The target was a DUF6922 domain-containing protein from a Patescibacteria bacterium. The site addressed by the nanobody (VHH) binder was a patch of helices, rich in aromatic and leucine side chains and bordered by more polar loops.

Target sequence: MNVVPSKFQPLFPSSNIQNLDIQGDKNYIIQTLLKNSTLDGWKWMLETYSNEDVSAVLKTSRLLTPKDVYFWGLFLHVPQSEILCLNKDLQKTPKTSWVY

Starting nanobody: QVQLQESGGGLVQAGDSLRLSCAASGRTDRLERYGWFRQAPGKEREFVAASGGSTYYADSVKGRFTISRNNAKNTVYLQMNSLKPEDTAVYYCVATETVTDYEKGTRHVYLYWGQGTQVTVSS

In silico complex, binder last:
């Protein structure tokens, strides 16, 4: 119940998903899926986590690139100005609370 | 609850144009954001275009592809001009709705997609 469904193991090549806790590891799981996933993996992520949880990762991740995030800002209703990897002014100002 | 159906794919030659359609049916009144992705065999799914207030295109299609919508028909389009062999892929229409869970005080985004339509561009 608190584990990632086994069919998604290929989306997590660096982890055994049986060892992930859906709530305790949510930022890692969300970041992994935002960066690369199937449509089923994205559906599962969006059904499992709130828009607020997914948006927080979208805004603050230093691992996501513009290629990863152009549509997510639109789909999650997050202004591009609030997304770290799309806003060079945010990148110039160190904010340890935004870094994973 | 929402069903998306892509159409308009086919085999064309480099330089040709195609228009893809994506018809939405079911409970479509809450769909506010839409887009297109594509996937070629053996490759990762690639973002193509998205719209719903602002409009974004992948660099590889910018200036050649145009996303649009006819709200009266609940249909999203992708106009593809100056097609290249590297545009060969299955194209998927996607759409989202946002639902507020007032008991938990959270919002959830739901993603829908169709089964895809094949576009093949020969040189």
């Amino acid at each position: 119940m608190n584990v990632v469904p086994s069919k998604f193991q290929p989306l997590f090549p660096s982890s055994n998903i049986q060892n992930l806790d859906i709530q305790g590891d949510k930022n890692y799981i969300i970041q992994t899926l935002l960066k690369n996933s199937t449509l089923d993996g994205w559906k599962w992520m969006l059904e499992t986590y709130s828009n607020e949880d997914v948006s927080a990762v979208l805004k603050t991740s230093r691992l996501l690139t513009p290629k990863d995030v152009y549509f997510w800002g639109l789909f999650l209703h997050v202004p591009q100005s609030e997304i770290l990897c799309l806003n060079k002014d945010l990148q110039k100002t160190p904010k340890t609370s935004w870094v994973y | 609850q929402v069903q998306l159906q892509e159409s308009g794919g086919g085999l064309v030659q480099a330089g040709d144009s195609l228009r893809l359609s994506c018809a939405a049916s079911g409970r479509t009144d809450r769909l506010e954001r839409y887009g297109w992705f594509r996937q070629a065999p053996g490759k990762e799914r690639e973002f193509v275009a998205a719209s719903g207030g602002s409009t974004y295109y992948a660099d590889s299609v910018k200036g050649r592809f145009t996303i649009s919508r006819n709200n009266a028909k609940n249909t999203v389009y992708l106009q593809m001009n100056s097609l290249k062999p590297e545009d060969t892929a299955v194209y998927y229409c996607v759409a989202t709705e946002t639902v507020t869970d007032y008991e938990k005080g959270t919002r959830h985004v739901y993603l829908y997609w169709g089964q895809g339509t094949q576009v093949t561009v020969s040189s």

All structures and contacts here were modelled, and every gain, loss or tie was a computed estimate, not a measurement. Residues are numbered sequentially along each chain, not by an antibody scheme. Every swap was made in the binder, on the current lead, which at first was the starting design.

## Trial 1: position 109

Leucine was put in place of Val109, a CDR3 residue that rested against the target's Leu46, Asn51 and Leu76. The variant scored above the starting design and became the current lead.

Leu109 kept the contacts with target Leu46 and Leu76, reached Phe75, and hydrogen-bonded to Asn51 through its own backbone. Its neighbor, binder His108, gained a hydrogen bond to the backbone of target Leu46. The longer side chain probably filled this hydrophobic pocket more completely.

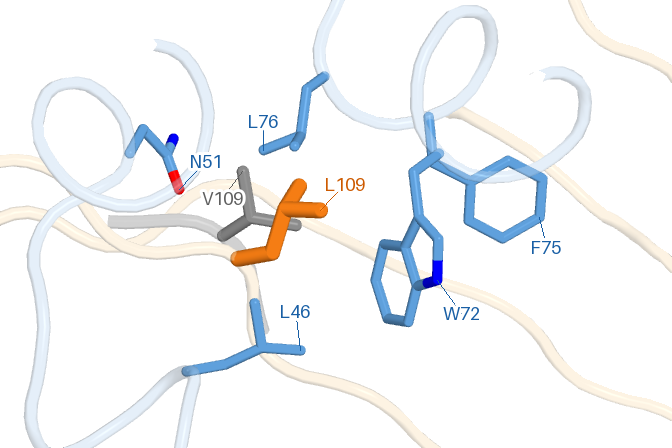
Leucine (orange) in place of Val109 (gray), with target Leu46, Asn51, Trp72, Phe75 and Leu76 in blue. Throughout, dashed lines are the polar contacts of just the one model drawn; the text counts only contacts that most of the models share.

## Trial 2: position 96

This trial used alanine in place of Thr96, which lay in CDR3 against the target's Phe75. The calculation favored the swap, and it was carried forward.

Ala96 still touched that ring, and binder Leu109 now also reached target Trp72. A smaller residue with no hydroxyl may have let CDR3 settle more closely on the aromatic surface.

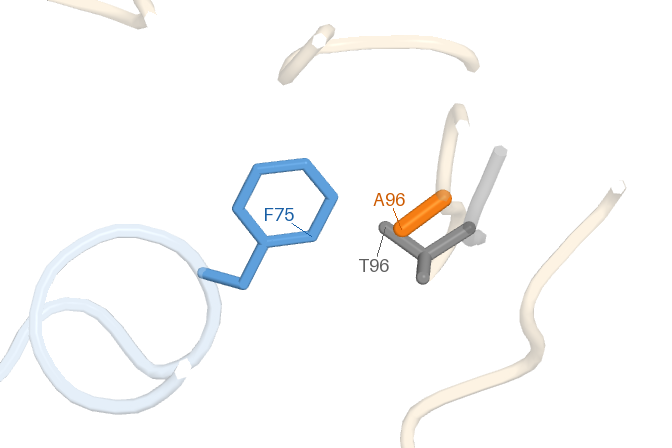
Alanine in place of Thr96, beside target Phe75.

## Trial 3: positions 56 and 109

Histidine went in place of Tyr56, and valine in place of Leu109. Tyr56, in CDR2, had touched target Tyr70, Leu74 and Gln80, while Leu109 had sat among Leu46, Trp72, Phe75 and Leu76. The pair scored far below the current lead and was dropped.

His56 retained only target Leu74. Val109 lost the target's Trp72 and Phe75 and the hydrogen bond to Asn51. Both smaller side chains gave up packing, so both may have contributed, although the first trial already suggested that valine fitted less well.

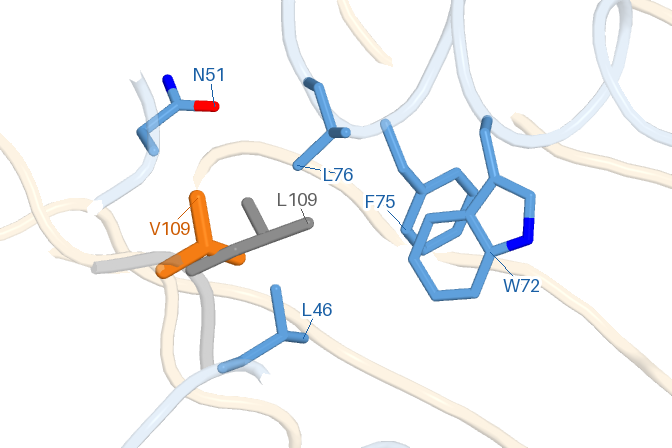
Valine in place of Leu109, with target Leu46, Asn51, Trp72, Phe75 and Leu76.

## Trial 4: position 53

Tyrosine was tried in place of Gly53, a CDR2 residue with no stable contact to the target. The design scored about level with the current lead and was not kept.

Tyr53 lay against target Leu74 and His77 and hydrogen-bonded to the backbone of Val78. Meanwhile, binder Arg33 lost its hydrogen bond to target His77, which may have offset those gains.

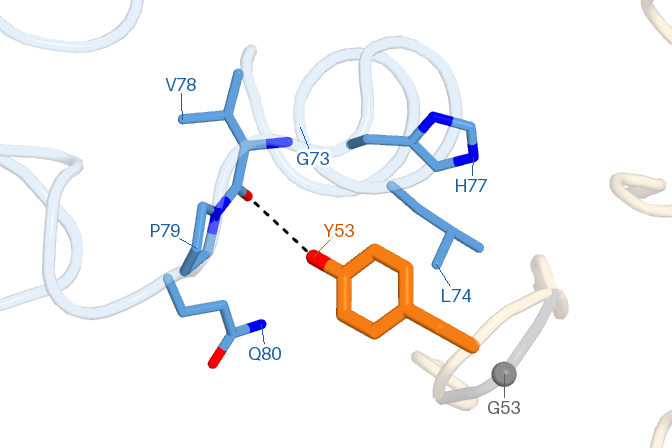
Tyrosine in place of Gly53, near target Leu74, His77 and Val78.

## Trial 5: positions 32 and 98

The swaps were isoleucine in place of Glu32 and serine in place of Thr98. Glu32, in CDR1, had hydrogen-bonded to target His77, whereas Thr98, in CDR3, only grazed Asn51. This variant underperformed in silico and was set aside.

Ile32 made no lasting contact, Ser98 stayed as peripheral as the threonine, and binder Arg33 no longer packed against target His77. Losing a polar partner for that histidine was the likelier cause, but neither swap was tested alone.

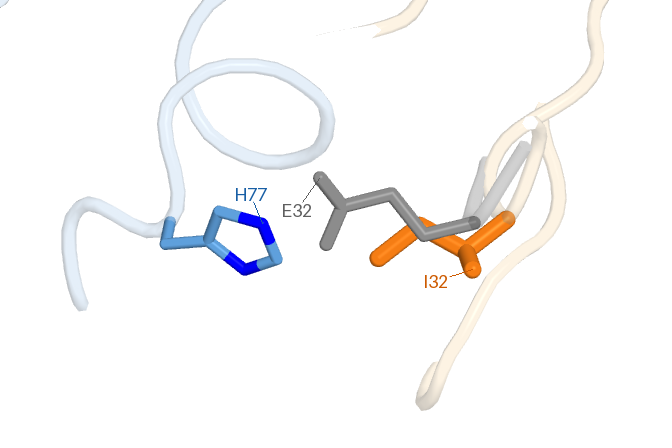
Isoleucine in place of Glu32, with target His77.

## Trial 6: position 107

Asparagine was put in place of Arg107, a CDR3 residue whose backbone hydrogen-bonded to the backbone of target Asn51. The calculation had no real preference, so the current lead stood.

Asn107 made the same bond. A main-chain contact can survive many side-chain changes, which probably explained the tie.

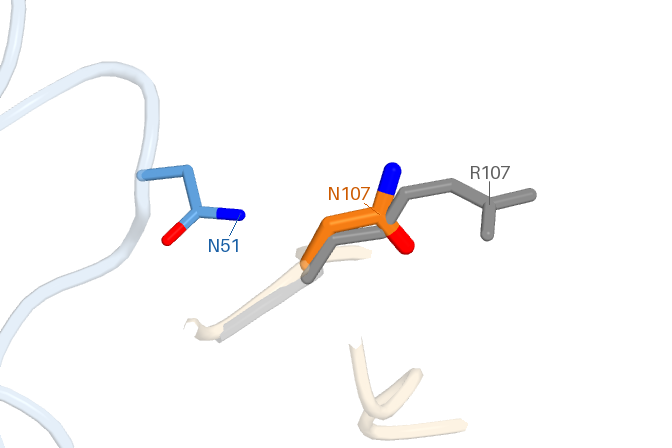
Asparagine in place of Arg107, beside target Asn51.

## Trial 7: positions 53 and 96

This trial combined tyrosine in place of Gly53 with glycine in place of Ala96. Gly53 had no regular partner, and Ala96 touched target Phe75. The combination outperformed the current lead in silico, and both swaps were carried forward.

Tyr53 again met target Leu74, His77 and the Val78 backbone, while Gly96 only brushed Phe75. Binder Arg45 gained a hydrogen bond to the backbone of target Ser37, and binder Tyr56 one to target Gln80. Since tyrosine alone had been neutral, the gain seemed to need glycine, by itself or together with the tyrosine. Extra room beside the target's Phe75 may have helped the surrounding residues seat.

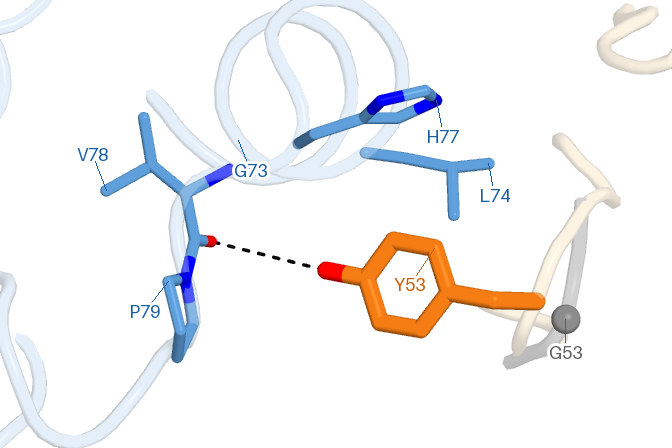
Tyrosine in place of Gly53, with target Leu74, His77, Val78 and Pro79.

## Trial 8: positions 106 and 109

Serine went in place of Thr106, which packed against target Ser50, and valine in place of Leu109, the occupant of the hydrophobic pocket. The calculation strongly disfavored these CDR3 swaps, and neither was kept.

Ser106 hardly reached its former partner. Val109 kept target Leu76 and the Asn51 hydrogen bond but lost Leu46, Trp72 and Phe75. In the binder's framework, Phe37 also slipped off target Trp42 and Phe71. An underfilled pocket would fit the earlier valine results, though a share for the serine could not be excluded.

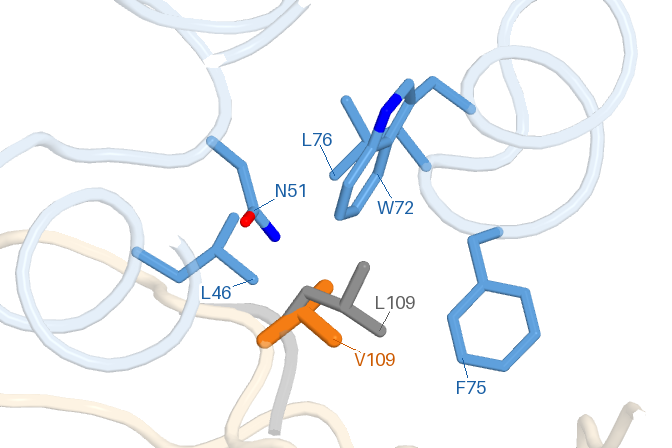
Valine in place of Leu109, among target Leu46, Asn51, Trp72, Phe75 and Leu76.

## Trial 9: position 104

Arginine was tried in place of Lys104, a CDR3 residue in faint contact with target Glu47 and Thr48. The two designs scored about the same, and lysine stayed.

Arg104 hydrogen-bonded to the backbones of both target residues. Such bonds at the rim of an interface compete with water, which may be why they added little.

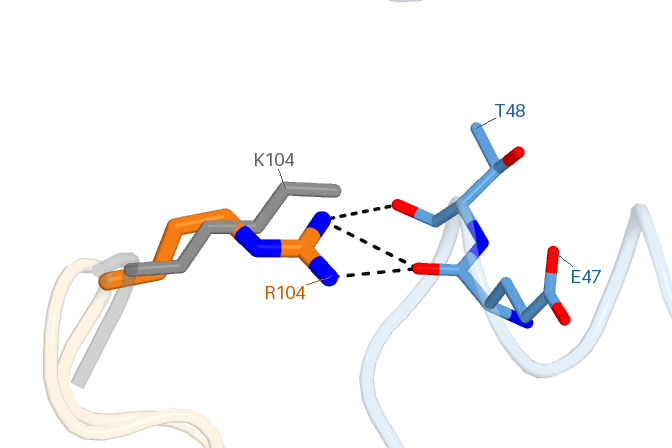
Arginine in place of Lys104, near target Glu47 and Thr48.

## Trial 10: positions 53 and 109

Phenylalanine was put in place of both Tyr53 and Leu109. The tyrosine had contacted target Leu74, His77 and Val78, and the leucine had packed against Leu46, Trp72, Phe75 and Leu76. The variant underperformed by a wide margin in silico and was discarded.

Phe53 kept only target His77. Phe109 lost target Trp72, and nearby binder Leu111 and Trp113 lost target Phe71 and Trp42, respectively. A rigid ring may have been too bulky for the pocket, though this trial alone could not separate the swaps.

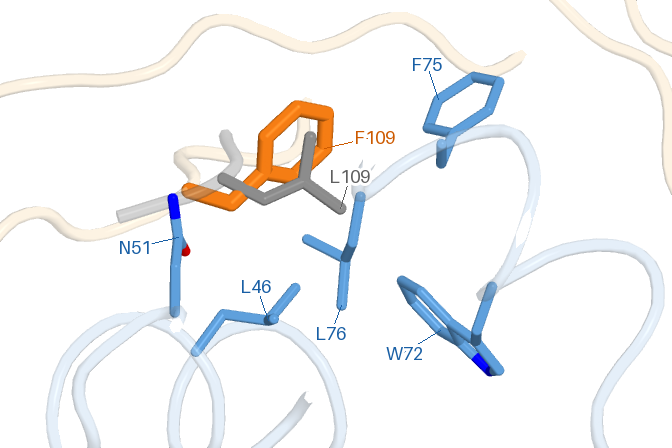
Phenylalanine in place of Leu109, with target Leu46, Asn51, Trp72, Phe75 and Leu76.

## Trial 11: position 53

Here the only swap was phenylalanine in place of Tyr53, the residue touching target Leu74, His77 and the Val78 backbone. It scored on a par with the current lead, which was retained.

Phe53 again touched only target His77, so the tyrosine's hydrogen bond appeared dispensable. This also pointed to Phe109 as the main source of the previous trial's large loss.

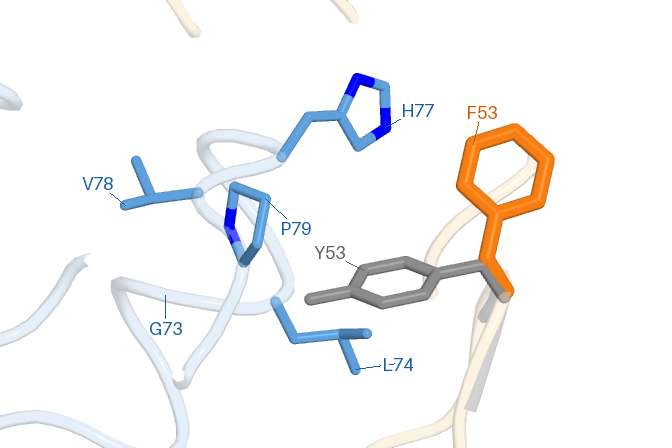
Phenylalanine in place of Tyr53, near target Leu74, His77 and Val78.

## Trial 12: position 96

Tryptophan went in place of Gly96, which had only marginal contact with target Phe75. The result scored far below the current lead, so glycine remained.

Trp96 packed against target Phe71 and Phe75. Elsewhere, binder Phe47, Tyr53 and Tyr56 lost their packing with target Tyr70, His77 and Gln80, respectively. The large ring probably acted as a wedge, consistent with the earlier gains as this position shrank.

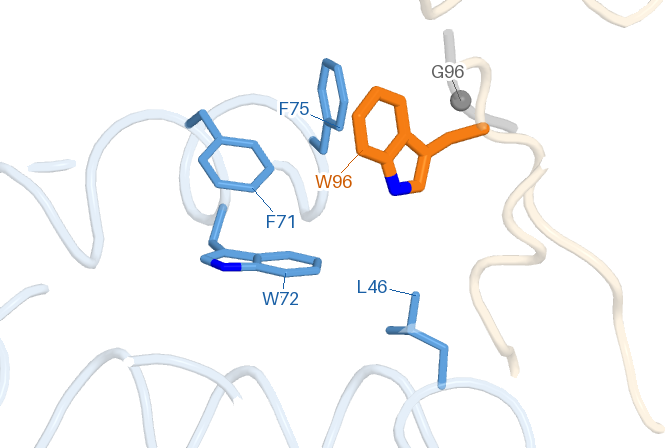
Tryptophan in place of Gly96, with target Leu46, Phe71, Trp72 and Phe75.

## Trial 13: positions 53 and 107

This variant had tryptophan in place of Tyr53 and asparagine in place of Arg107. Tyr53 had met target Leu74, His77 and Val78, and Arg107 had paired with the Asn51 backbone. It was neither favored nor disfavored by the calculation and was not adopted.

Trp53 traded the bond to target Val78 for packing against Pro79, and Asn107 preserved the backbone pairing. Position 53 seemed open enough to accept different aromatic rings.

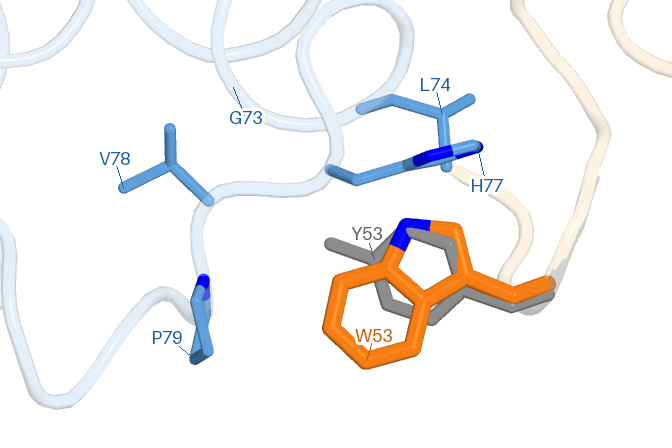
Tryptophan in place of Tyr53, beside target Leu74, His77, Val78 and Pro79.

## Trial 14: positions 54 and 58

The swaps, both in CDR2, were glycine in place of Ser54 and isoleucine in place of Ala58. Ser54 had skimmed target Leu74, and Ala58 had no consistent contact. Performance in silico was essentially unchanged, and the current lead stood.

Both new residues were just as uninvolved. Some contacts elsewhere lapsed, including the hydrogen bond from binder Tyr56 to target Gln80, apparently at little cost.

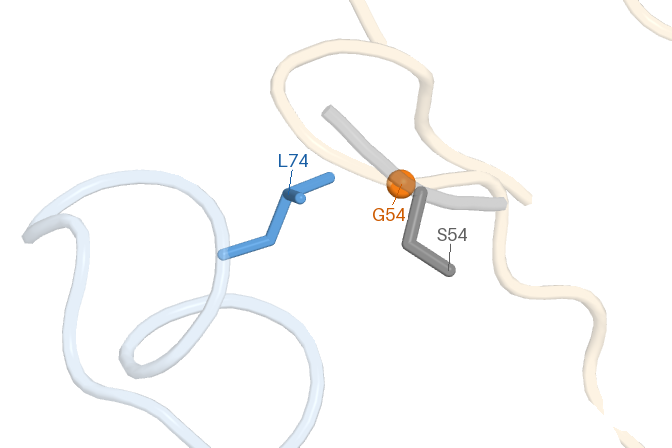
Glycine in place of Ser54, near target Leu74.

## Trial 15: position 58

Valine was put in place of Ala58, which sat clear of the target. The design scored about even with the current lead, and alanine was kept.

Val58 found no partner either, so the position probably lay outside the interface.

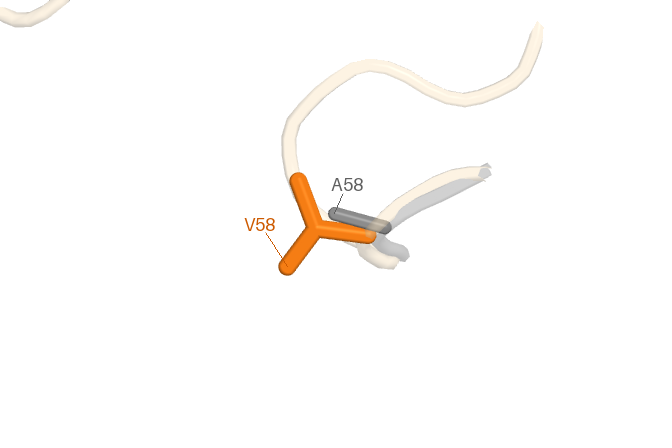
Valine in place of Ala58, with no target residue close enough to draw.

## Trial 16: position 52

Valine was tried in place of Gly52, a CDR2 residue that lightly touched target Leu74. The calculation disfavored it, and it was not carried forward.

Val52 packed against target Leu74 and Phe75, but binder Tyr53 lost its packing with Leu74, and binder Tyr56 with target Gln80. The branched side chain may have crowded its neighbors or strained a backbone shape suited to glycine.

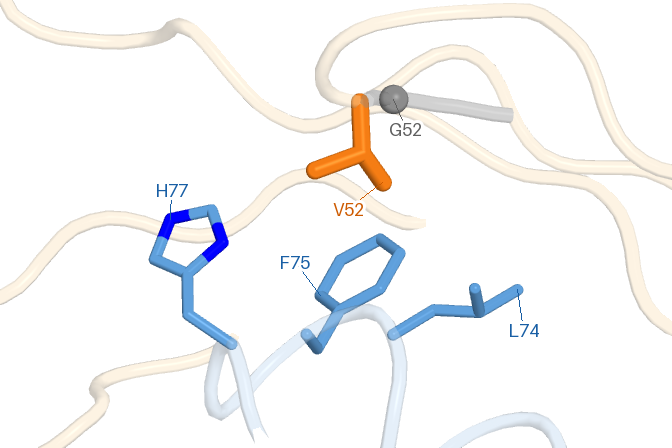
Valine in place of Gly52, with target Leu74, Phe75 and His77.

## What the predictions favored

The best design overall came from trial 7, with tyrosine in place of Gly53, glycine in place of Thr96 and leucine in place of Val109. It scored far above the starting design, and its interface was predicted with confidence.

Final nanobody: QVQLQESGGGLVQAGDSLRLSCAASGRTDRLERYGWFRQAPGKEREFVAASGYSTYYADSVKGRFTISRNNAKNTVYLQMNSLKPEDTAVYYCVAGETVTDYEKGTRHLYLYWGQGTQVTVSS

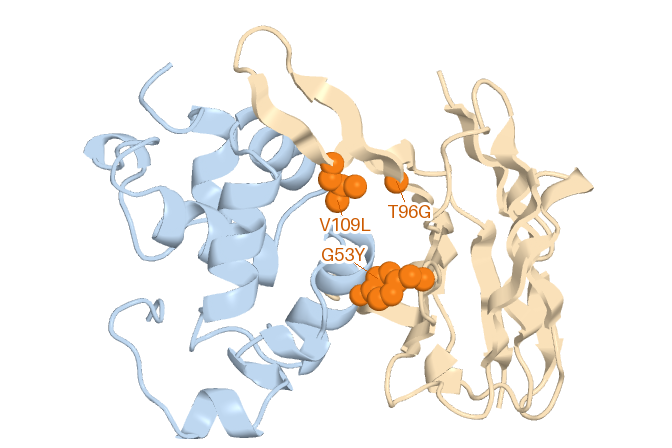
The final complex, with the target pale blue, the binder pale orange and the side chains that differ from the start as orange spheres.

The predictions favored close hydrophobic coverage of the target's helices. Binder position 109 called for leucine, in the pocket formed by target Leu46, Trp72, Phe75 and Leu76, while position 96 did best with a minimal residue. Binder Phe37, Arg45, Phe47, Leu111 and Trp113, which were never varied, covered target Leu39, Trp42, Tyr70 and Phe71.

Around that core, the results supported keeping binder Tyr56 against target Leu74 and Gln80, and a polar partner such as Glu32 for target His77, though both were tested only in paired swaps. Binder positions 53, 54, 58, 104 and 107 tolerated the alternatives tried. The choices to avoid were valine or phenylalanine at 109 and added bulk at 52 or 96, where new contacts with the target's Phe75 region came at the expense of modelled packing elsewhere.